The target was a CENP-V/GFA domain-containing protein from Pseudomonadota, possibly one domain of a longer chain, and the binder was a 115-residue nanobody. Every structure and binding outcome described here was computed, not measured.

Target sequence: MSGVLEGRCLCGAVTIVARGVQRDIGACHCAMCRRWTGSVFLAFTAEEVTATGEVTRHASSDFAERAFCPRCGSHLWMRDKDGSCDLMPGLFDGTSDWPLTSEIYADSAPAWCRLSGDHPRRTGAEYERDNPFVEGS

Starting nanobody: QVQLVESGGGLVQAGGSLRLSCAASGFTLSIYRAAWYRQAPGKEREWVAAIWGKKGRTKYADSVKGRFTISRDNAKNTVYLQMNSLKPEDTAVYYCYVAKWRSYWGQGTQVTVSA

The two are predicted to dock like this:
């Protein structure tokens, strides 16, 4: 089953099927991502997500929502409106050997959160220069 | 292996039209934001148009609104730029760009608009 993953929140009350996945873990160090996660937002992207169970959703900007399990607090995803879904890789056992391939807002990473690897690291300015149609994060 | 291959550039008279194509391989375009950029000699690369989301939302630079149309064919994994009412100022190398966590650039295709 290429491109399909199954995952769950910590308590099991929410289960997730992710379809059309890319085998790439990205990291975002921007201030909103740090505040939401408490550290760094690590994610992979899926085209389609089906969740079973109660999910609480918080509109974190005009264009994005952040979701979590109301029972155990597990963070589930960040999703652009009408867009693809960025899922927390730790919810899915199938991602454990996936590579970290990108960091964005790397100039905002705190000293205690240096991720290893030789993958590309873009500053916020570099990311926003190449993505001028993206409004806020 | 991820590739973006642009085609459809060339020489055209002012007022004419061209259609650029950007064929993607190695990933699914619908997951990514796709865009066209252009760079004229001696100038900075500038954004032209973008398409994203499952519904194909679009946005255009002011300099091309009403003349250019970006579109996407998910079955062919291809992004297009229809350029109408071309002006000499549109002369540039046009680059296909896709991004989400990773970003990819095409090699570019030359568009030359003669007076």
């Amino acid at each position: 089953m290429s491109g399909v993953l199954e995952g769950r929140c910590l308590c099991g009350a929410v289960t997730i099927v992710a379809r059309g996945v890319q085998r790439d873990i990205g990291a975002c160090h921007c201030a909103m991502c740090r505040r939401w996660t408490g550290s760094v937002f690590l994610a992979f992207t899926a085209e389609e997500v089906t969740a079973t169970g109660e999910v609480t959703r918080h509109a974190s900007s005009d264009f994005a929502e952040r979701a979590f399990c109301p029972r155990c607090g597990s963070h589930l995803w960040m999703r652009d409106k009408d867009g693809s879904c960025d899922l927390m890789p730790g919810l899915f056992d199938g991602t454990s050997d996936w590579p970290l391939t990108s960091e964005i807002y790397a100039d905002s990473a705190p000293a205690w959160c240096r991720l290893s690897g030789d993958h590309p690291r873009r500053t916020g300015a570099e990311y926003e220069r190449d993505n001028p149609f993206v409004e806020g994060s | 292996q991820v590739q973006l291959v642009e085609s459809g550039g060339g020489l055209v008279q002012a007022g004419g039209s061209l259609r650029l194509s950007c064929a993607a391989s190695g990933f699914t375009l619908s997951i990514y934001r796709a865009a066209w950029y252009r760079q004229a000699p001696g100038k900075e690369r500038e954004w032209v148009a973008a398409i994203w989301g499952k519904k194909g939302r679009t946005k255009y630079a002011d300099s091309v609104k009403g003349r250019f149309t970006i579109s996407r064919d998910n079955a062919k994994n291809t992004v297009y730029l229809q350029m109408n009412s071309l002006k000499p100022e549109d002369t540039a190398v046009y680059y296909c760009y896709v991004a989400k966590w990773r970003s990819y650039w095409g090699q570019g295709t030359q568009v030359t608009v003669s007076a």

The site on the target spanned strands bearing F41, T45, E47, D86 and I104, a loop from D82 to S84, and a C-terminal stretch from Y127 to E135. Residues are numbered sequentially along each chain, not by an antibody scheme. Each variant was built on and compared with the baseline, the best design up to that point.

## Variant 1

T to Y at position 28 and S to G at position 103 left predicted binding about the same. In CDR1, the threonine had only grazed the target's E47, whereas the tyrosine reached M1 and G20 and hydrogen bonded to the S2 backbone. In CDR3, glycine gave up the serine's hydrogen bond to the target's R122. Gains and losses may have cancelled, and neither mutation was kept.

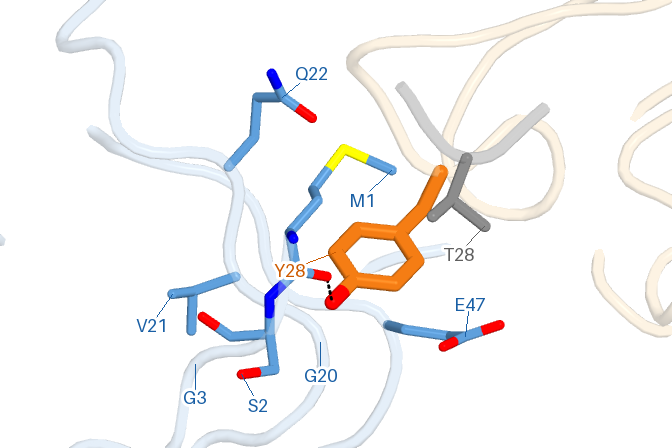
T to Y at position 28 near target M1, S2, G20 and E47, with the old side chain gray, the new one orange and target residues blue. Dashes in these pictures mark polar contacts in a single prediction; only those that persist from model to model count as bonds in the text.

## Variant 2

According to the model, I to N at position 31, K to S at 54, A to L at 99 and W to R at 101 together likely weakened binding greatly. No reliable complex emerged. The binder's W101, in CDR3, had nestled against target G26 to C28, F41, A43 and I104. Putting a charge on that largely nonpolar patch was a plausible cause, though not an isolated one. The variant was dropped.

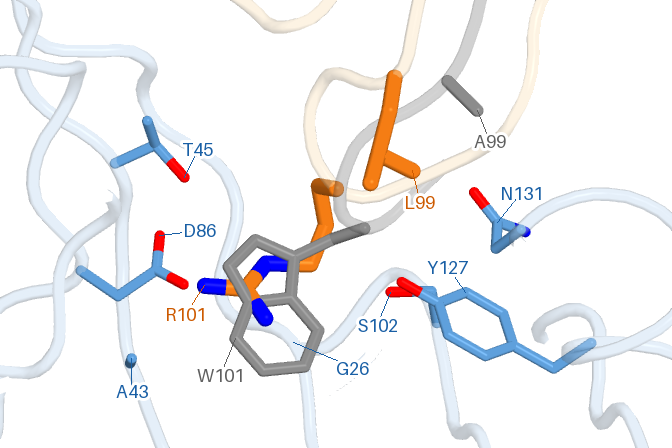
W to R at position 101 and A to L at 99, with target G26, D86, S102 and N131.

## Variant 3

Y to D at position 32, R to M at 33, A to H at 99 and W to I at 101 gave a far looser predicted binder than the baseline. Its placement was too uncertain to read new contacts. The set removed the tryptophan, the tyrosine lying against target Q22 and the arginine paired with target D80. It also added an acid facing an already acidic site. Any of these could have mattered, and none was kept.

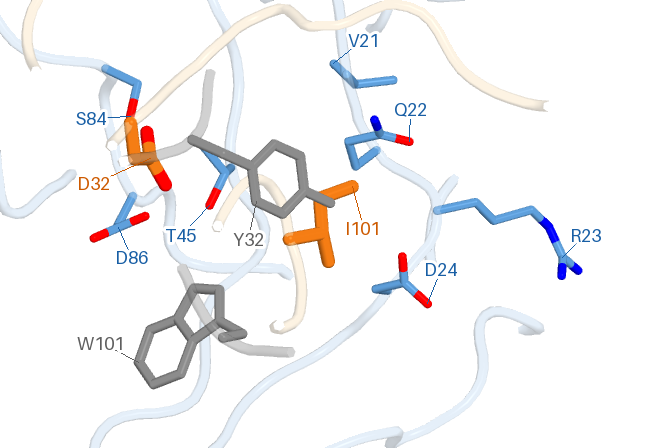
W to I at position 101 and Y to D at 32, laid onto the earlier design's pose near target Q22, D24, T45 and D86.

## Variant 4

With K to Y at position 54, computed affinity came out even with the baseline. This CDR2 residue lost its contacts with the target's E47 and leaned against D82 instead. Its backbone hydrogen bond to the D82 backbone survived, which suggested that the lysine side chain was dispensable. The baseline stayed.

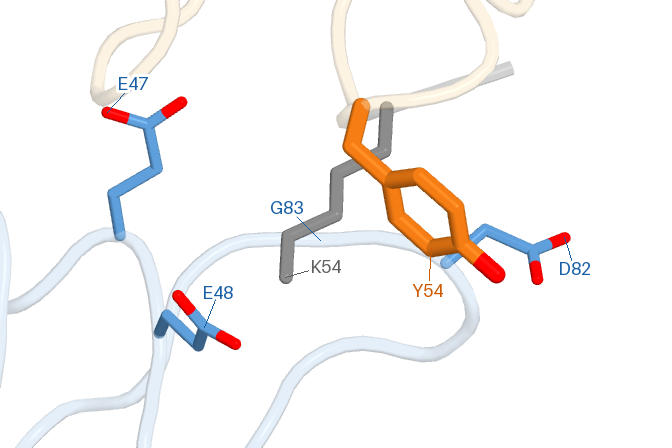
K to Y at position 54, beside target E47, D82 and G83.

## Variant 5

For A to W at position 50, the affinity prediction was essentially flat. The CDR2 alanine had touched only the target's F133, while the tryptophan also covered N131 and P132. However, the binder's R33 lost contact with F133, and its Y37 lost a hydrogen bond to the target's D130 backbone. The bulk seemed to replace existing contacts as it added its own, and it was not kept.

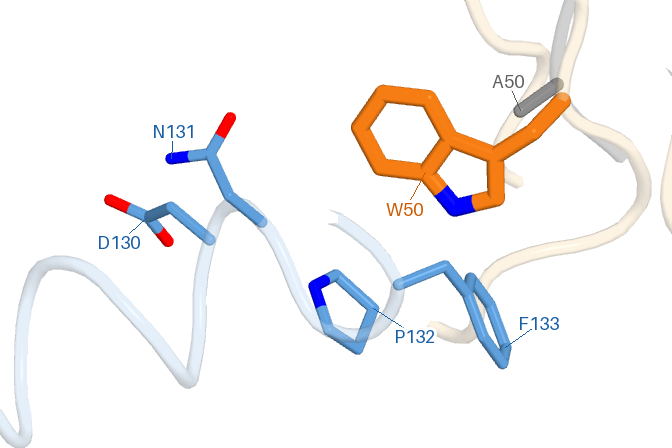
A to W at position 50, with target D130, N131, P132 and F133.

## Variant 6

A to P at position 50 made the binder neither stronger nor weaker in the prediction. Proline, also compact and nonpolar, met the target's F133 as alanine had. The baseline was unchanged.

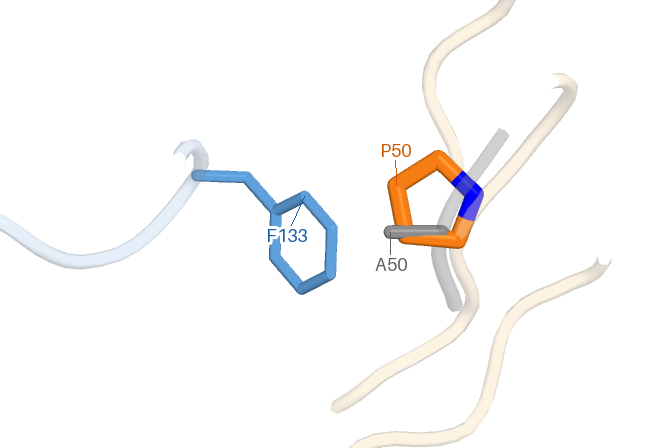
A to P at position 50, next to target F133.

## Variant 7

The model indicated that R to W at position 33, A to M at 50, A to S at 99 and K to R at 100 likely had little net effect on binding. Tryptophan lost the salt bridge to target D80 and the hydrogen bond to Y127, but still lay against F133 and V134. Methionine kept the F133 contact, and serine gained a hydrogen bond to N131. The new arginine preserved the lysine's salt bridges to D80 and D86 and bonded to the S84 backbone. The polar contacts of the binder's R33 thus looked replaceable, but the set was not adopted.

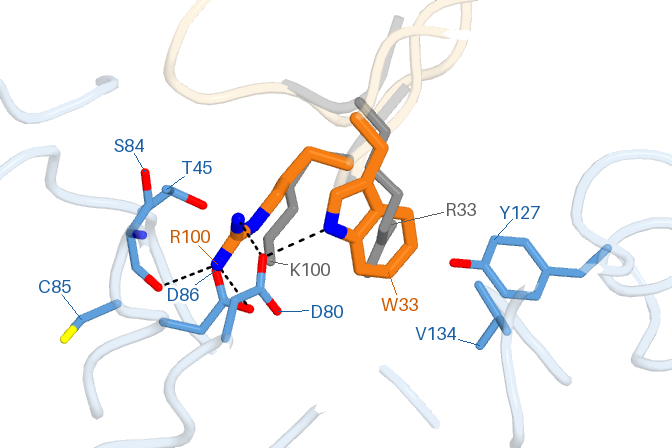
K to R at position 100 and R to W at 33, with target D80, S84, D86, Y127 and V134.

## Variant 8

W to L at position 101 produced a binder predicted to be about as tight as the baseline. Leucine covered less surface and lost the hydrogen bonds to target T45 and D86. It still touched G26, F41 and I104, and its backbone still bonded to the target's S102 and R122. Nonpolar contact and backbone pairing apparently sufficed, perhaps helped by new hydrogen bonds from the binder's K100. Tryptophan remained.

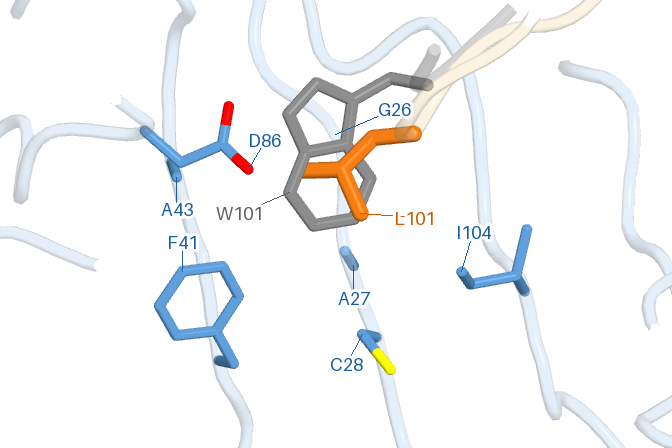
W to L at position 101, among target G26, F41, D86 and I104.

## Variant 9

With T to I at position 28, I to L at 31, A to G at 99 and R to V at 102, predicted affinity came out ahead. In CDR1, residue 28 settled against the target's E47 and formed a backbone hydrogen bond to Q22. Leucine extended the reach of position 31 from E47 alone to Q22, T45 and A46 as well. Glycine, like alanine, only brushed N131. Valine gave up a salt bridge to target D24, while its backbone bonded to R122. A closer fit of both loops may have explained the gain, though no mutation could be credited alone. All four entered the baseline.

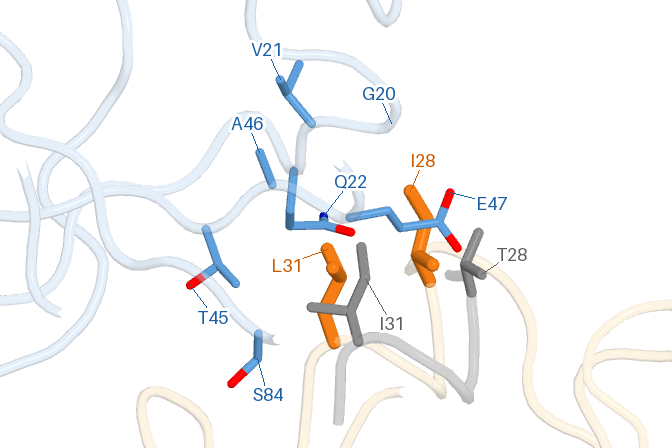
I to L at position 31 and T to I at 28, with target Q22, T45, A46 and E47.

## Variant 10

Predicted affinity went down with I to T at position 28, L to N at 31, W to R at 101 and V to T at 102. The polar CDR1 residues made hydrogen bonds to target E47 and S84 but gave up the nonpolar contacts from T45 to E47. Arginine formed a salt bridge with D86 and still touched F41 and I104, yet left the target's G26 to C28 uncovered. Residue 102 lost its backbone bond to R122. The new polar contacts apparently did not repay these losses, and the variant was discarded.

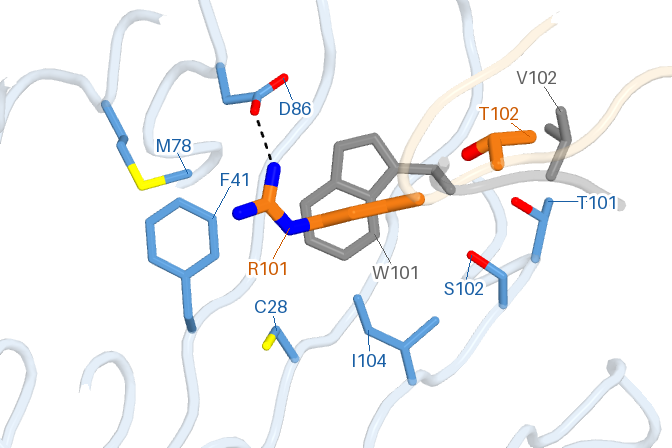
W to R at position 101 and V to T at 102, with target C28, F41, D86 and I104.

## Variant 11

Y to R at position 32, A to S at 50, G to T at 53 and G to Y at 99 made the binder weaker in the prediction. Arginine only skimmed target Q22, where tyrosine had rested, and threonine found no lasting partner. Serine still met F133, and the new tyrosine lay against N131. Meanwhile, the binder's R33 lost its hold on Y127, F133 and V134, possibly because of crowding from position 99. Nothing was carried forward.

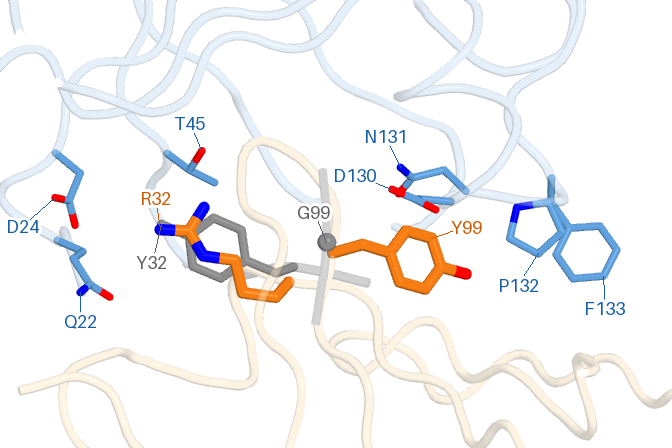
G to Y at position 99 and Y to R at 32, with target Q22, D24, N131 and F133.

## Variant 12

By the model's account, Y to Q at position 32 and K to V at 54 likely left binding much as it was. Glutamine lost the contact with target Q22. Valine kept the backbone pairing with D82 and touched S84 as well as G83. Neither original side chain appeared essential, and the baseline stood.

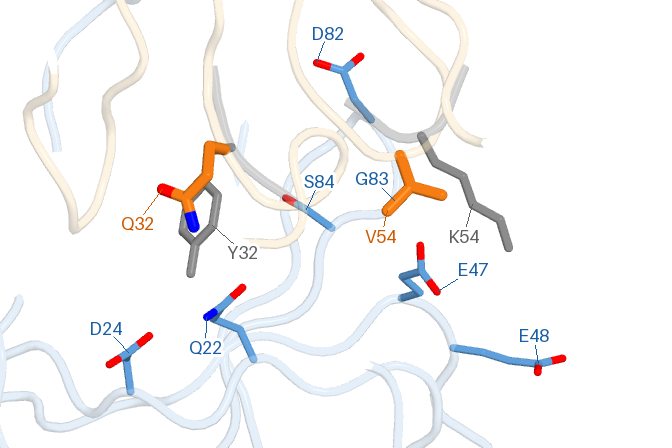
K to V at position 54 and Y to Q at 32, with target Q22, D82, G83 and S84.

## Variant 13

L to D at position 29, K to S at 54, W to K at 101 and S to K at 103 yielded a much looser predicted binder. The model found no dependable binding arrangement. Lysines replaced the tryptophan on the nonpolar patch and the serine beside the target's positively charged R122. The binder's L29 had made no steady target contact, but may have supported CDR1 from within. The causes could not be separated, and the set was dropped.

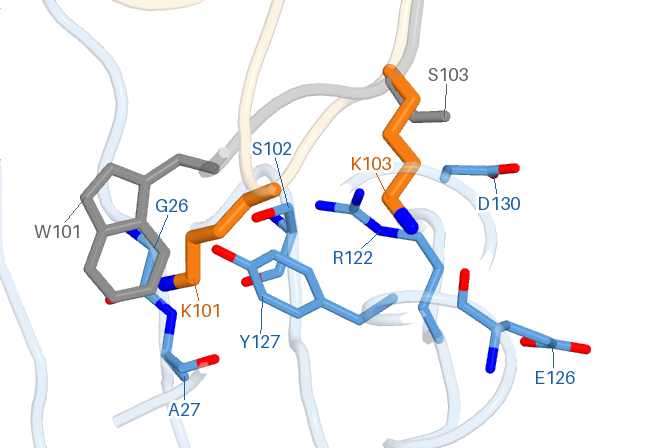
W to K at position 101 and S to K at 103, laid onto the earlier design's pose near target G26, A27, S102 and R122.

## Variant 14

With G to S at position 53 and K to Y at 54, computed affinity surpassed the baseline. Glycine had scarcely reached the target's D82, whereas serine hydrogen bonded to the S84 backbone. Tyrosine retained the backbone pairing with D82 and lay against both D82 and G83. The tyrosine alone had been neutral in variant 4, which pointed to the serine or the pair, although that test used an earlier baseline. Both mutations were kept.

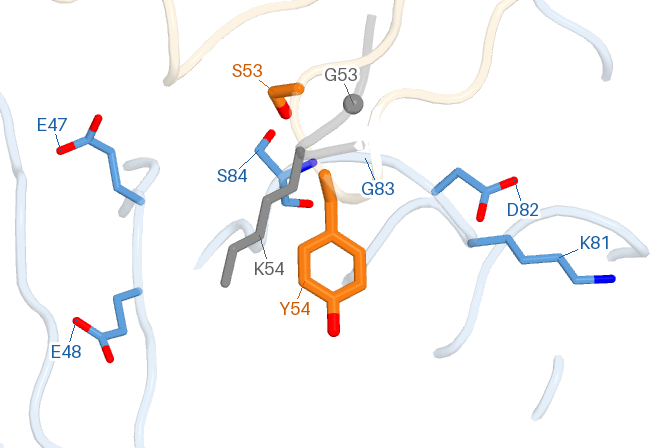
K to Y at position 54 and G to S at 53, with target D82, G83 and S84.

## Variant 15

Predicted affinity fell sharply with L to F at position 31 and S to P at 103. Leucine had fitted against target Q22, T45, A46 and E47, with a backbone bond to S84. Phenylalanine retained only E47, and the binder's I28 also came away from S2 and Q22. Proline still touched R122, as serine had. The ring probably pushed CDR1 out of place, though an effect of proline on CDR3 could not be excluded. Neither was kept.

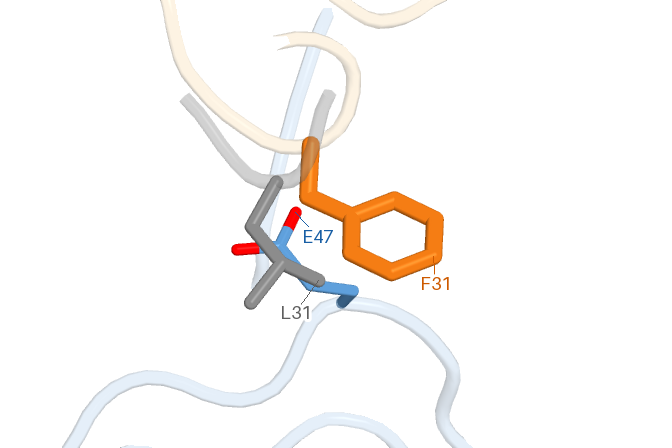
L to F at position 31 near target E47, with the old binder laid onto the new pose.

## Variant 16

R to P at position 33 strengthened predicted binding. Proline kept the contact with target F133 but gave up V134 and the hydrogen bonds to Y127 and N131. Elsewhere, the binder's Y97 reached F133, and the backbones of its K100 and V102 bonded to target N131 and R122, respectively. Removing the long side chain may have let CDR3 settle closer, and proline may have stiffened CDR1, but the contacts did not establish either explanation. The mutation was kept.

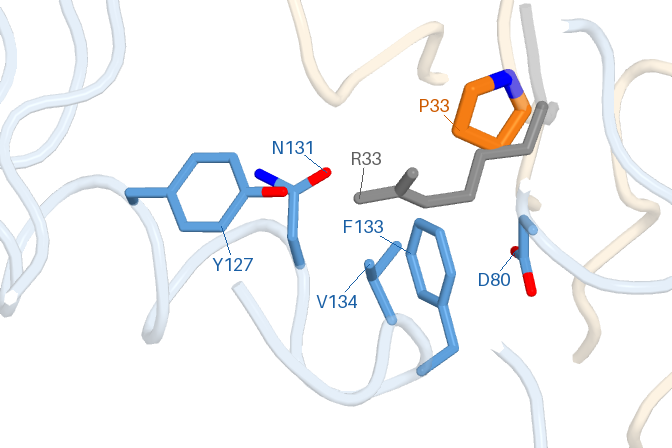
R to P at position 33, with target Y127, N131, F133 and V134.

## The resulting design and its site

Variant 16 was the best design overall, with a confidently modelled interface and far better predicted binding than the starting nanobody. It carried the mutations from variants 9, 14 and 16.

Final sequence: QVQLVESGGGLVQAGGSLRLSCAASGFILSLYPAAWYRQAPGKEREWVAAIWSYKGRTKYADSVKGRFTISRDNAKNTVYLQMNSLKPEDTAVYYCYVGKWVSYWGQGTQVTVSA

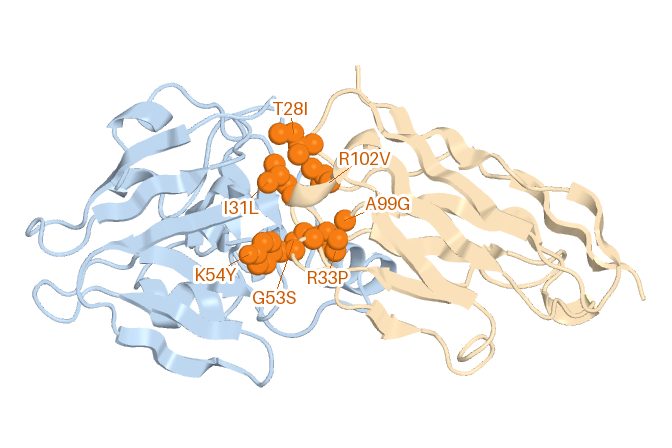
The final complex, with the target pale blue, the binder pale orange and side chains that differ from the start shown as orange spheres.

The predictions favored a sizeable nonpolar residue at binder position 101, covering target G26, F41 and I104, with its backbone bonded to target S102 and R122. Tryptophan and leucine both served. Every variant with arginine, lysine or isoleucine there fared worse, though always alongside other mutations. Next to it, a positive residue at position 100 consistently paired with target D86, while the salt bridge from position 102 to D24 appeared expendable.

Around the target's F133, the predictions favored proline at binder position 33, within a nonpolar surface formed by A35, W47, A50, W52 and Y97. Extra bulk at position 50 brought no gain. Along target Q22 and T45 to E47, they favored aliphatic side chains, with isoleucine at binder position 28 and leucine at 31. At the target's D82 to S84 loop, they favored serine at position 53 together with tyrosine at 54, whose backbone paired with D82.

The changes to avoid, on the evidence of combined mutations, were a charge at position 101, asparagine or phenylalanine at 31, and probably large side chains at 99. Although the site was rich in acids, the predictions favored close nonpolar fit and backbone hydrogen bonds over additional salt bridges.